Target, an FMN-binding domain protein from Fusobacteriaceae: MRKIDKIRRLGVVLFICSGIFTGFYEMATVLPEFKGKGQGFSGEVSVKVSMSGDEIKNIMVTSHGDTPEIAQMAIDNIIPEIIITQSIEVDDIGGATYTSRGIKEAVGNAIEKSKLL

Starting design, a 92-residue minibinder: SELKRLKREFARIFRRIARANRRNAASSSPEERARLEREGQELARELARVVRAMFDAKQEHEGEEETVQAILNAPNLNQLFWNAVPAYTKLQ

The two are predicted to dock like this:
């Protein structure tokens, strides 16, 4: 289980560094975030993607227009897979196909914006 | 680096776990579900080997056995999926 909740409040990004280095810079450094949008089942899906270079570090779904239970099912399963595999080419979640596609489209949109810098 | 290579290997195995888990959840065939759960047991063993190699590459062994046993003893594909996530977070 990830401990995202303690860090989201400040926009702080989780780091994969030595414990000493991470501890010194975790609270003072905010990784660039890129916004992205995609089409869900009943509305637009918006995300913020935190990047370190070309590596995806975190993905937050900031809004969606879909049924909360269905959207949460898609979010809970798709976000870890994208981050671990570093690819939006992951399967849709059964029962949440449109939400899954909206999330993937939104994350892809955010990643493309990161490449324009 | 050896850790970067191992992270890629972890990712490949994790993708197979995720796909098998979703296929298992969608299947109404007892034979297919049994096959997918056997695949999951094999994937758990593969993942455990990579996880041990990652602990070795980091020269850090605190929590290694607990992490490995959570993967190996996962009772099904869904629990295997969810046990792999914190293992990755710890080792990335």

The site lay on a helical stretch of the target running from D76 to T85, flanked by strand residues E55 to K57 and loop residues D91 and I93. The binder met it with helices 1 and 4. From helix 1, F10 lay against target I84, F14 against E81 and I84, A18 against E81 and R15 against T85, while R19 and R22 formed salt bridges to target carboxylates. From helix 4, W82, V85 and Y88 rested on target D76, P80 and I84, respectively.

All structures here are models, and every verdict on binding comes from a computed assessment of the interface, not from an experiment. Each variant was compared with the parent, meaning the best design up to that point.

## Variant 1: F14→L

F14→L made predicted binding far weaker. In the parent, this helix 1 phenylalanine covered target E81 and I84, whereas the leucine variant could not be placed reliably on the target. Leucine is also hydrophobic, so the likely loss was the reach and flat face of the ring.

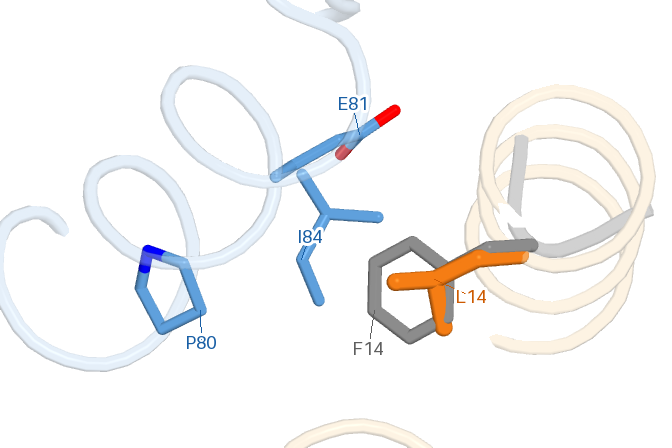
F14→L laid onto the parent's pose near target P80, E81 and I84, with the old side chain gray, the new one orange and target residues blue, as in all close-ups. The close-ups each come from a single predicted structure, whose polar contacts are dashed; the description keeps to bonds found in a majority of the models.

## Variant 2: A11→I

A11→I was predicted to be strongly deleterious. The alanine, on helix 1, only grazed target I84 and T85, and isoleucine left the model without a dependable binding mode. A light contact need not mean spare room: a bulkier, β-branched side chain may have held the helices apart.

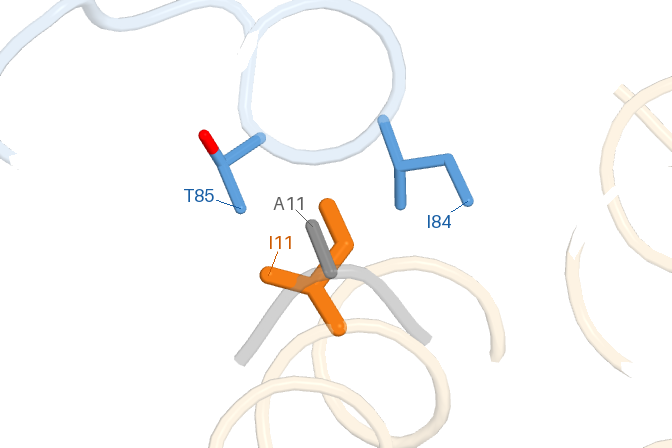
A11→I beside target I84 and T85.

## Variant 3: Y88→R

Y88→R underperformed badly in silico. The helix 4 tyrosine had rested on target I84, and no convincing complex emerged with arginine. A flexible, charged side chain was probably a poor cover for that nonpolar surface.

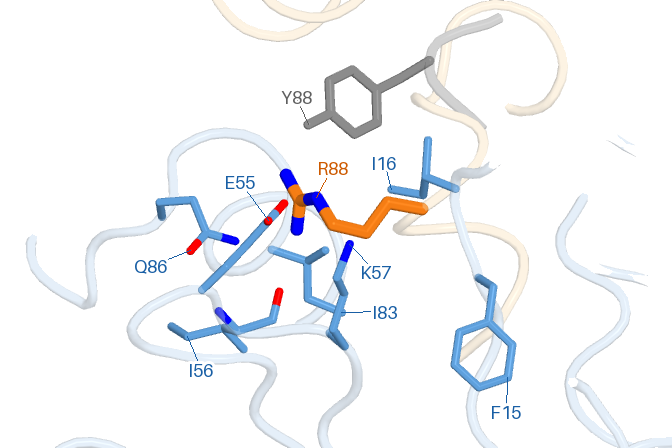
Y88→R laid onto the parent's pose, with target residues including E55, K57 and I83.

## Variant 4: P86→K

With P86→K, predicted binding was stronger, and this variant became the parent. Neither residue made a lasting contact with the target, so the contacts do not explain the gain. Proline lacks the backbone NH used in helical hydrogen bonding, and removing it may have steadied helix 4, which carried the binder's W82, V85 and Y88.

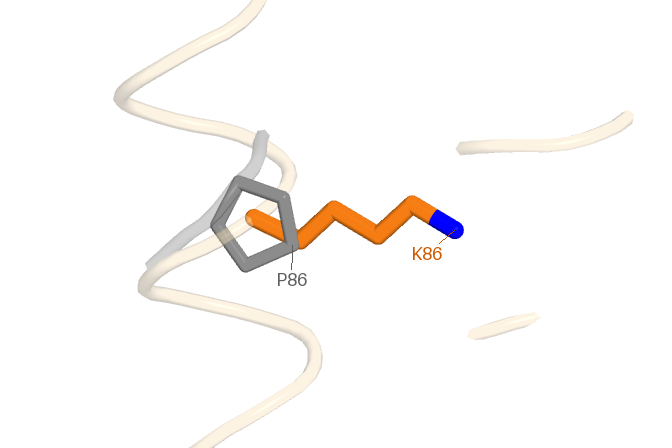
P86→K with the old binder laid onto the new pose and no target residue close enough to draw.

## Variant 5: F14→P + R19→K

F14→P + R19→K weakened predicted binding drastically, and the binder's placement became uncertain. In the parent, F14 had packed against target E81 and I84, and R19 had paired with target D91. Proline both removes the ring and tends to disrupt a helix, making it the likelier cause, but neither replacement was tested alone.

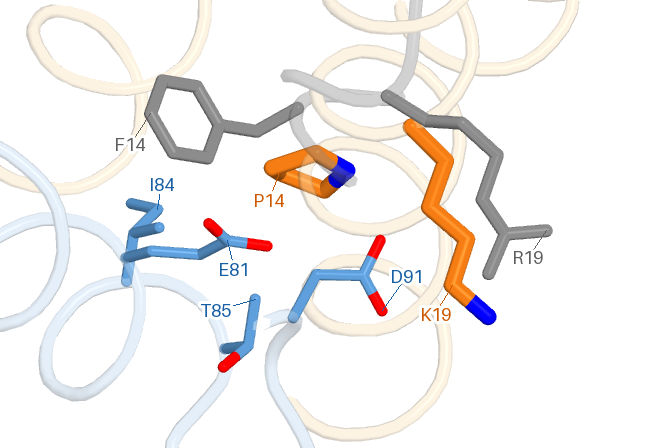
F14→P + R19→K near target E81, I84, T85 and D91.

## Variant 6: Y88→Q

Y88→Q was predicted to be highly deleterious. As with arginine, a model with tyrosine against target I84 gave way to one with no trustworthy arrangement. Glutamine is neutral, so charge alone could not account for both results. The shared loss of the aromatic ring was the simpler explanation.

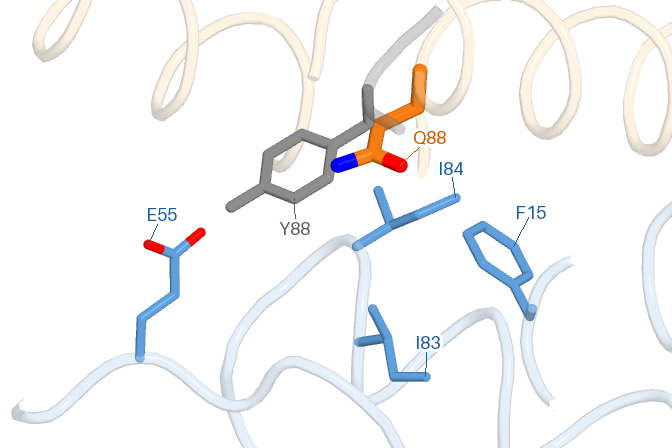
Y88→Q near target F15, E55, I83 and I84.

## Variant 7: K7→R + F14→L

For K7→R + F14→L, predicted binding was far weaker, with no reliable docked structure. The parent's K7, on helix 1, formed a salt bridge with target E55 while lying near the like charge of K57. Arginine kept the positive charge, but F14→L had already been enough to unsettle the earlier parent, so little could be learned about position 7.

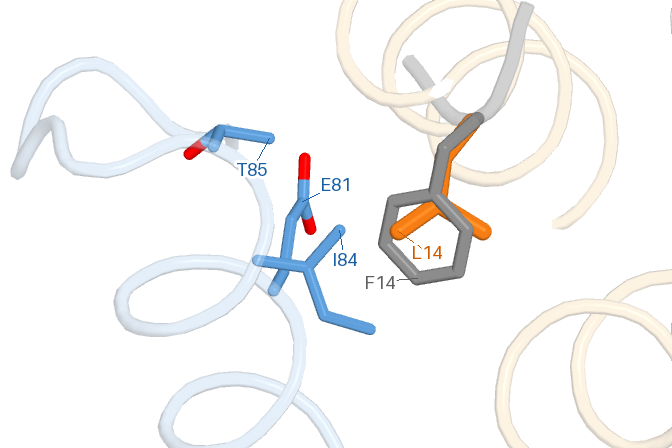
The F14→L part of the variant, near target E81, I84 and T85.

## Variant 8: Q79→I

Q79→I was predicted to be neutral and was not carried forward. Neither side chain at this helix 4 position engaged the target consistently. Elsewhere, binder K7 lost both its salt bridge to target E55 and its proximity to K57. Those changes may have offset each other, or simply mattered little.

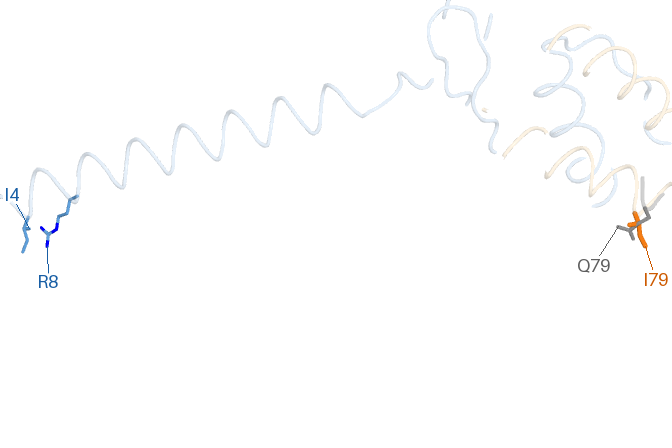
Q79→I with target I4 and R8.

## Variant 9: F10→W

F10→W underperformed the parent in silico. Phenylalanine on helix 1 had packed against target I84, but tryptophan only brushed it, and the binder shifted. The larger ring system apparently did not fit the same space, so extra hydrophobic area gave less contact with I84.

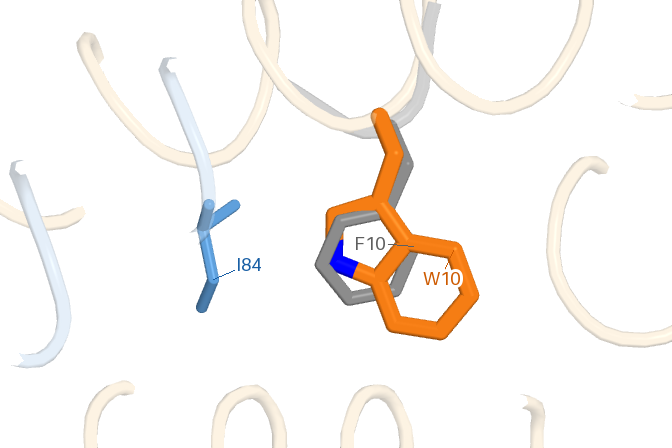
F10→W beside target I84, with the old binder laid onto the new pose.

## Variant 10: F14→H + Q79→E

With F14→H + Q79→E, predicted binding fell sharply and the model had no well-defined pose. Histidine put a smaller, more polar ring where phenylalanine had covered target E81 and I84. Binder position 79 had made no persistent contact, so suspicion fell mainly on position 14, although an effect of the new negative charge could not be excluded.

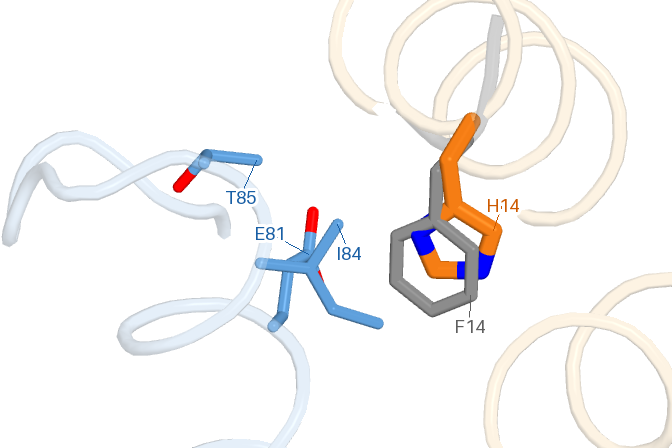
The F14→H part of the variant, near target E81, I84 and T85.

## Variant 11: F81→Y

F81→Y left predicted binding about the same, and the parent was retained. The helix 4 phenylalanine had only skimmed target N77, whereas tyrosine hydrogen-bonded to that residue's backbone. A hydroxyl gives up water to make such a bond, which may explain the lack of net benefit.

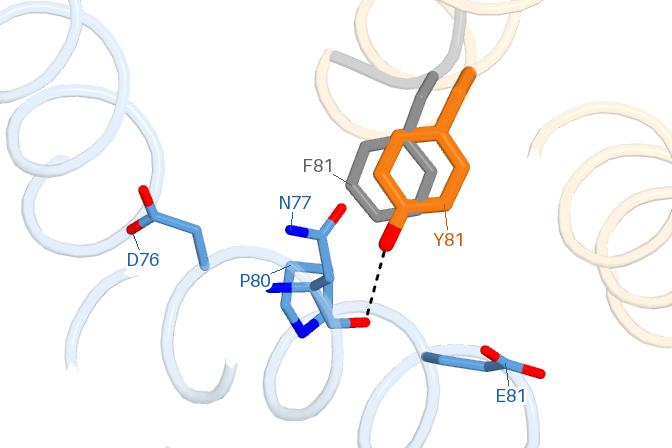
F81→Y among target D76, N77, P80 and E81.

## Variant 12: A18→H + T89→Q

A18→H + T89→Q outperformed the parent in silico, and both replacements were carried forward. By this point A18, on helix 1, made only marginal contact with target E81. Histidine packed against and hydrogen-bonded to both N77 and E81, a natural match between a small polar ring and polar partners. Position 89, on binder helix 4, had no stable target contact before or after.

The binder also shifted: A11 settled onto target I84, F14 and F81 gained packing on target P80, and R22 lost its salt bridge to E81. Histidine offered the more visible explanation, but the gain could be assigned only to the pair.

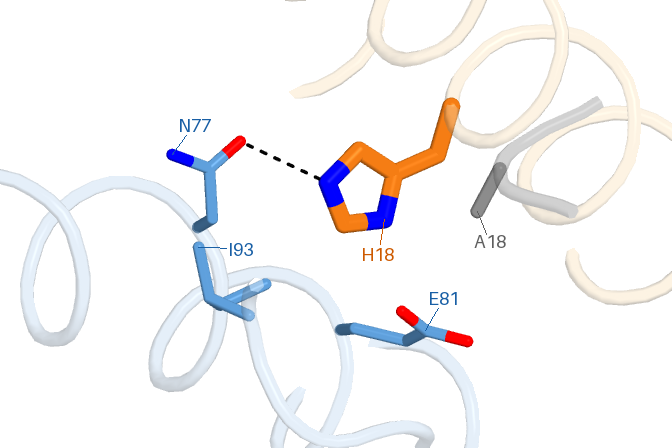
The A18→H part of the variant, with target N77, E81 and I93.

## Variant 13: V85→Y

V85→Y was predicted to be beneficial and gave the next parent. From helix 4, valine had reached only target P80, while tyrosine spread across P80, I83 and I84. The broader cover of this nonpolar patch apparently outweighed the accompanying loss of the salt bridge between binder R22 and target D91.

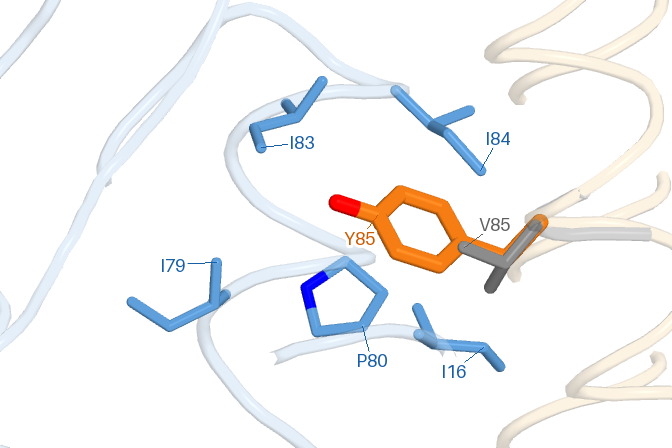
V85→Y near target P80, I83 and I84, with the old binder laid onto the new pose.

## Variant 14: F14→Y

After F14→Y, predicted binding was weaker. Tyrosine preserved the packing on target P80 and I84 but lost that on E81. Keeping the six-membered ring seemed to preserve the binding mode, unlike the earlier replacements here, but the hydroxyl may have been awkward to accommodate.

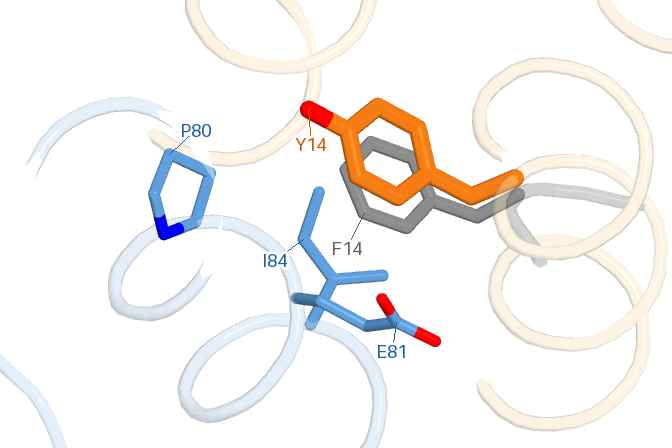
F14→Y against target P80, E81 and I84.

## Variant 15: R22→F

R22→F was predicted to be deleterious. The helix 1 arginine now lay only loosely against target N77, I93 and G94, and phenylalanine packed onto I93. Meanwhile, binder F14 lost its packing on target E81 and R15 gained some there. The new peripheral contact may have come at the expense of central packing, or of a useful positive charge near the target's acidic residues.

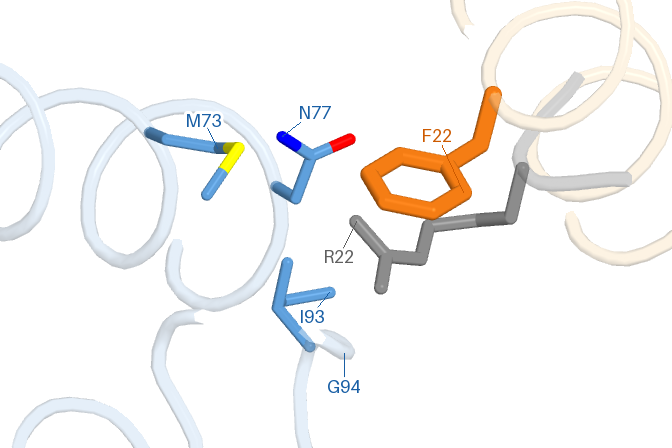
R22→F near target M73, N77, I93 and G94.

## Variant 16: Y85→I

Y85→I underperformed by a wide margin in silico. Like the original valine, isoleucine reached only target P80, giving up I83 and I84. Binder F81 and W82 also lost their packing on P80. A shorter, branched side chain seemed unable to span the patch or keep the neighboring rings seated.

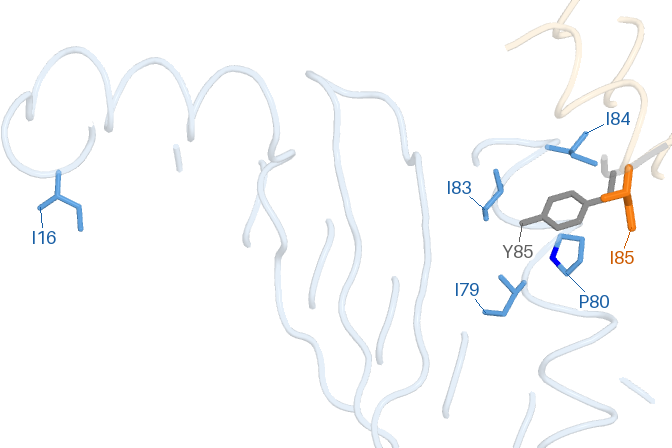
Y85→I near target I79, P80, I83 and I84.

## Variant 17: H18→Y

H18→Y made predicted binding much weaker. Histidine's hydrogen bonds to target N77 and E81 disappeared, and the binder adopted a different pose, with tyrosine against D76, I79 and P80. Since both alanine and histidine had been accommodated, tyrosine was probably too large for the original arrangement.

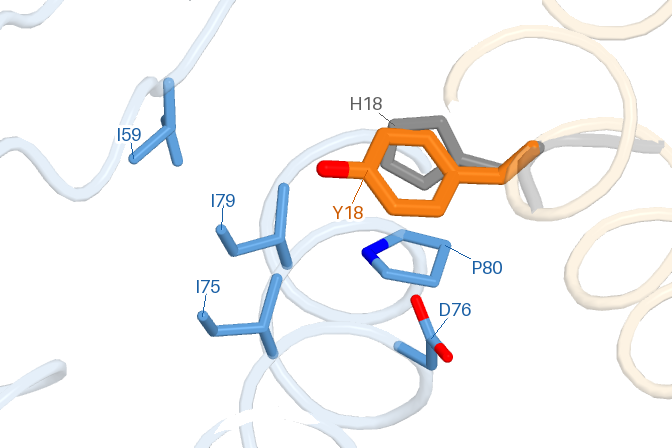
H18→Y near target D76, I79 and P80, with the old binder laid onto the new pose.

## Variant 18: W82→F

W82→F was predicted to be severely deleterious. Tryptophan on helix 4 had covered target D76 and P80, but phenylalanine retained only D76. The salt bridge from binder K7 to target E55 was lost too. That bridge had also vanished in the neutral Q79→I variant, so reduced cover of P80 was the more plausible cause.

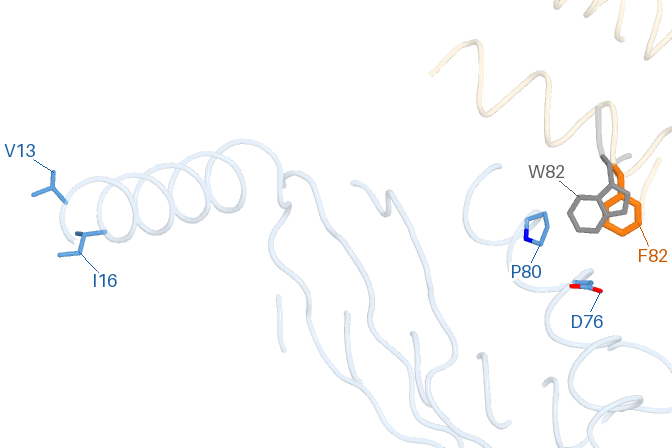
W82→F with target V13, I16, D76 and P80.

## Variant 19: R22→K

With R22→K, predicted binding was stronger, and the replacement was kept. Arginine had lightly touched target N77, I93 and G94, and lysine just as lightly touched N77, D91 and I93. These contacts did not clearly explain the improvement. Lysine's slimmer tip may have fitted better while keeping a positive charge near D91, though no salt bridge was seen.

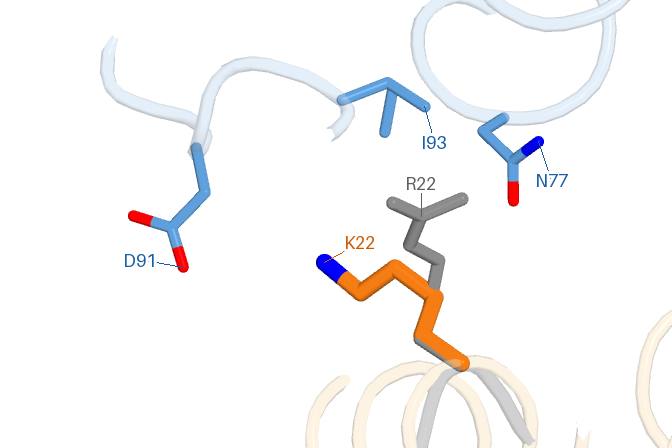
R22→K near target N77, D91 and I93, with the old binder laid onto the new pose.

## The resulting design and the target's preferences

The best design overall was variant 19: SELKRLKREFARIFRRIHRANKRNAASSSPEERARLEREGQELARELARVVRAMFDAKQEHEGEEETVQAILNAPNLNQLFWNAYKAYQKLQ

It carried A18→H + R22→K + V85→Y + P86→K + T89→Q. Its predicted binding was far stronger than that of the starting design, and its interface was modelled with confidence.

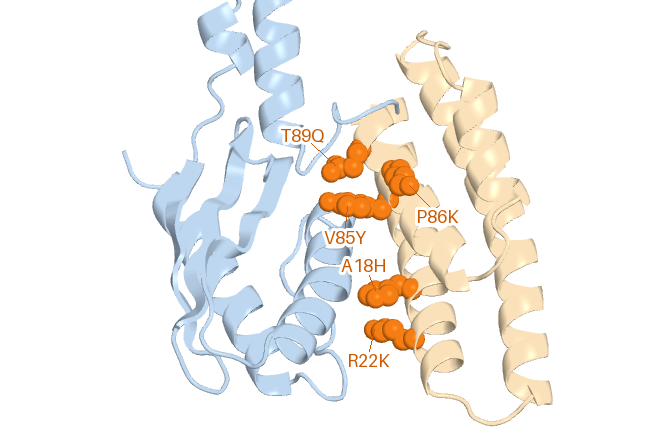
The whole final complex, with the target pale blue, the binder pale orange and side chains that differ from the start shown as orange spheres.

Above all, the predictions favored aromatic cover of target P80, I83 and I84, with each ring matched to its space. On the binder, that meant phenylalanine at 10 and 14, tryptophan at 82 and tyrosine at 85 and 88. Position 11 did better with small alanine against target I84 and T85, while position 81 accepted phenylalanine or tyrosine in the parent where both were compared.

Around that core, the models favored histidine at binder position 18 facing target N77 and E81, although it arrived together with Q89. They also preferred lysine at 22 and lysine over proline at 86. Binder K7 paired with target E55 and R15 packed on T85, but neither was tested alone.

The things to avoid, according to these predictions, were smaller side chains at binder positions 14, 82 and 85, flexible polar ones at 88, and extra bulk at 10, 11, 14 and 18. An added hydrogen bond or hydrophobic contact at the rim was not enough by itself, and the favored designs were those that kept the central rings seated on the target helix.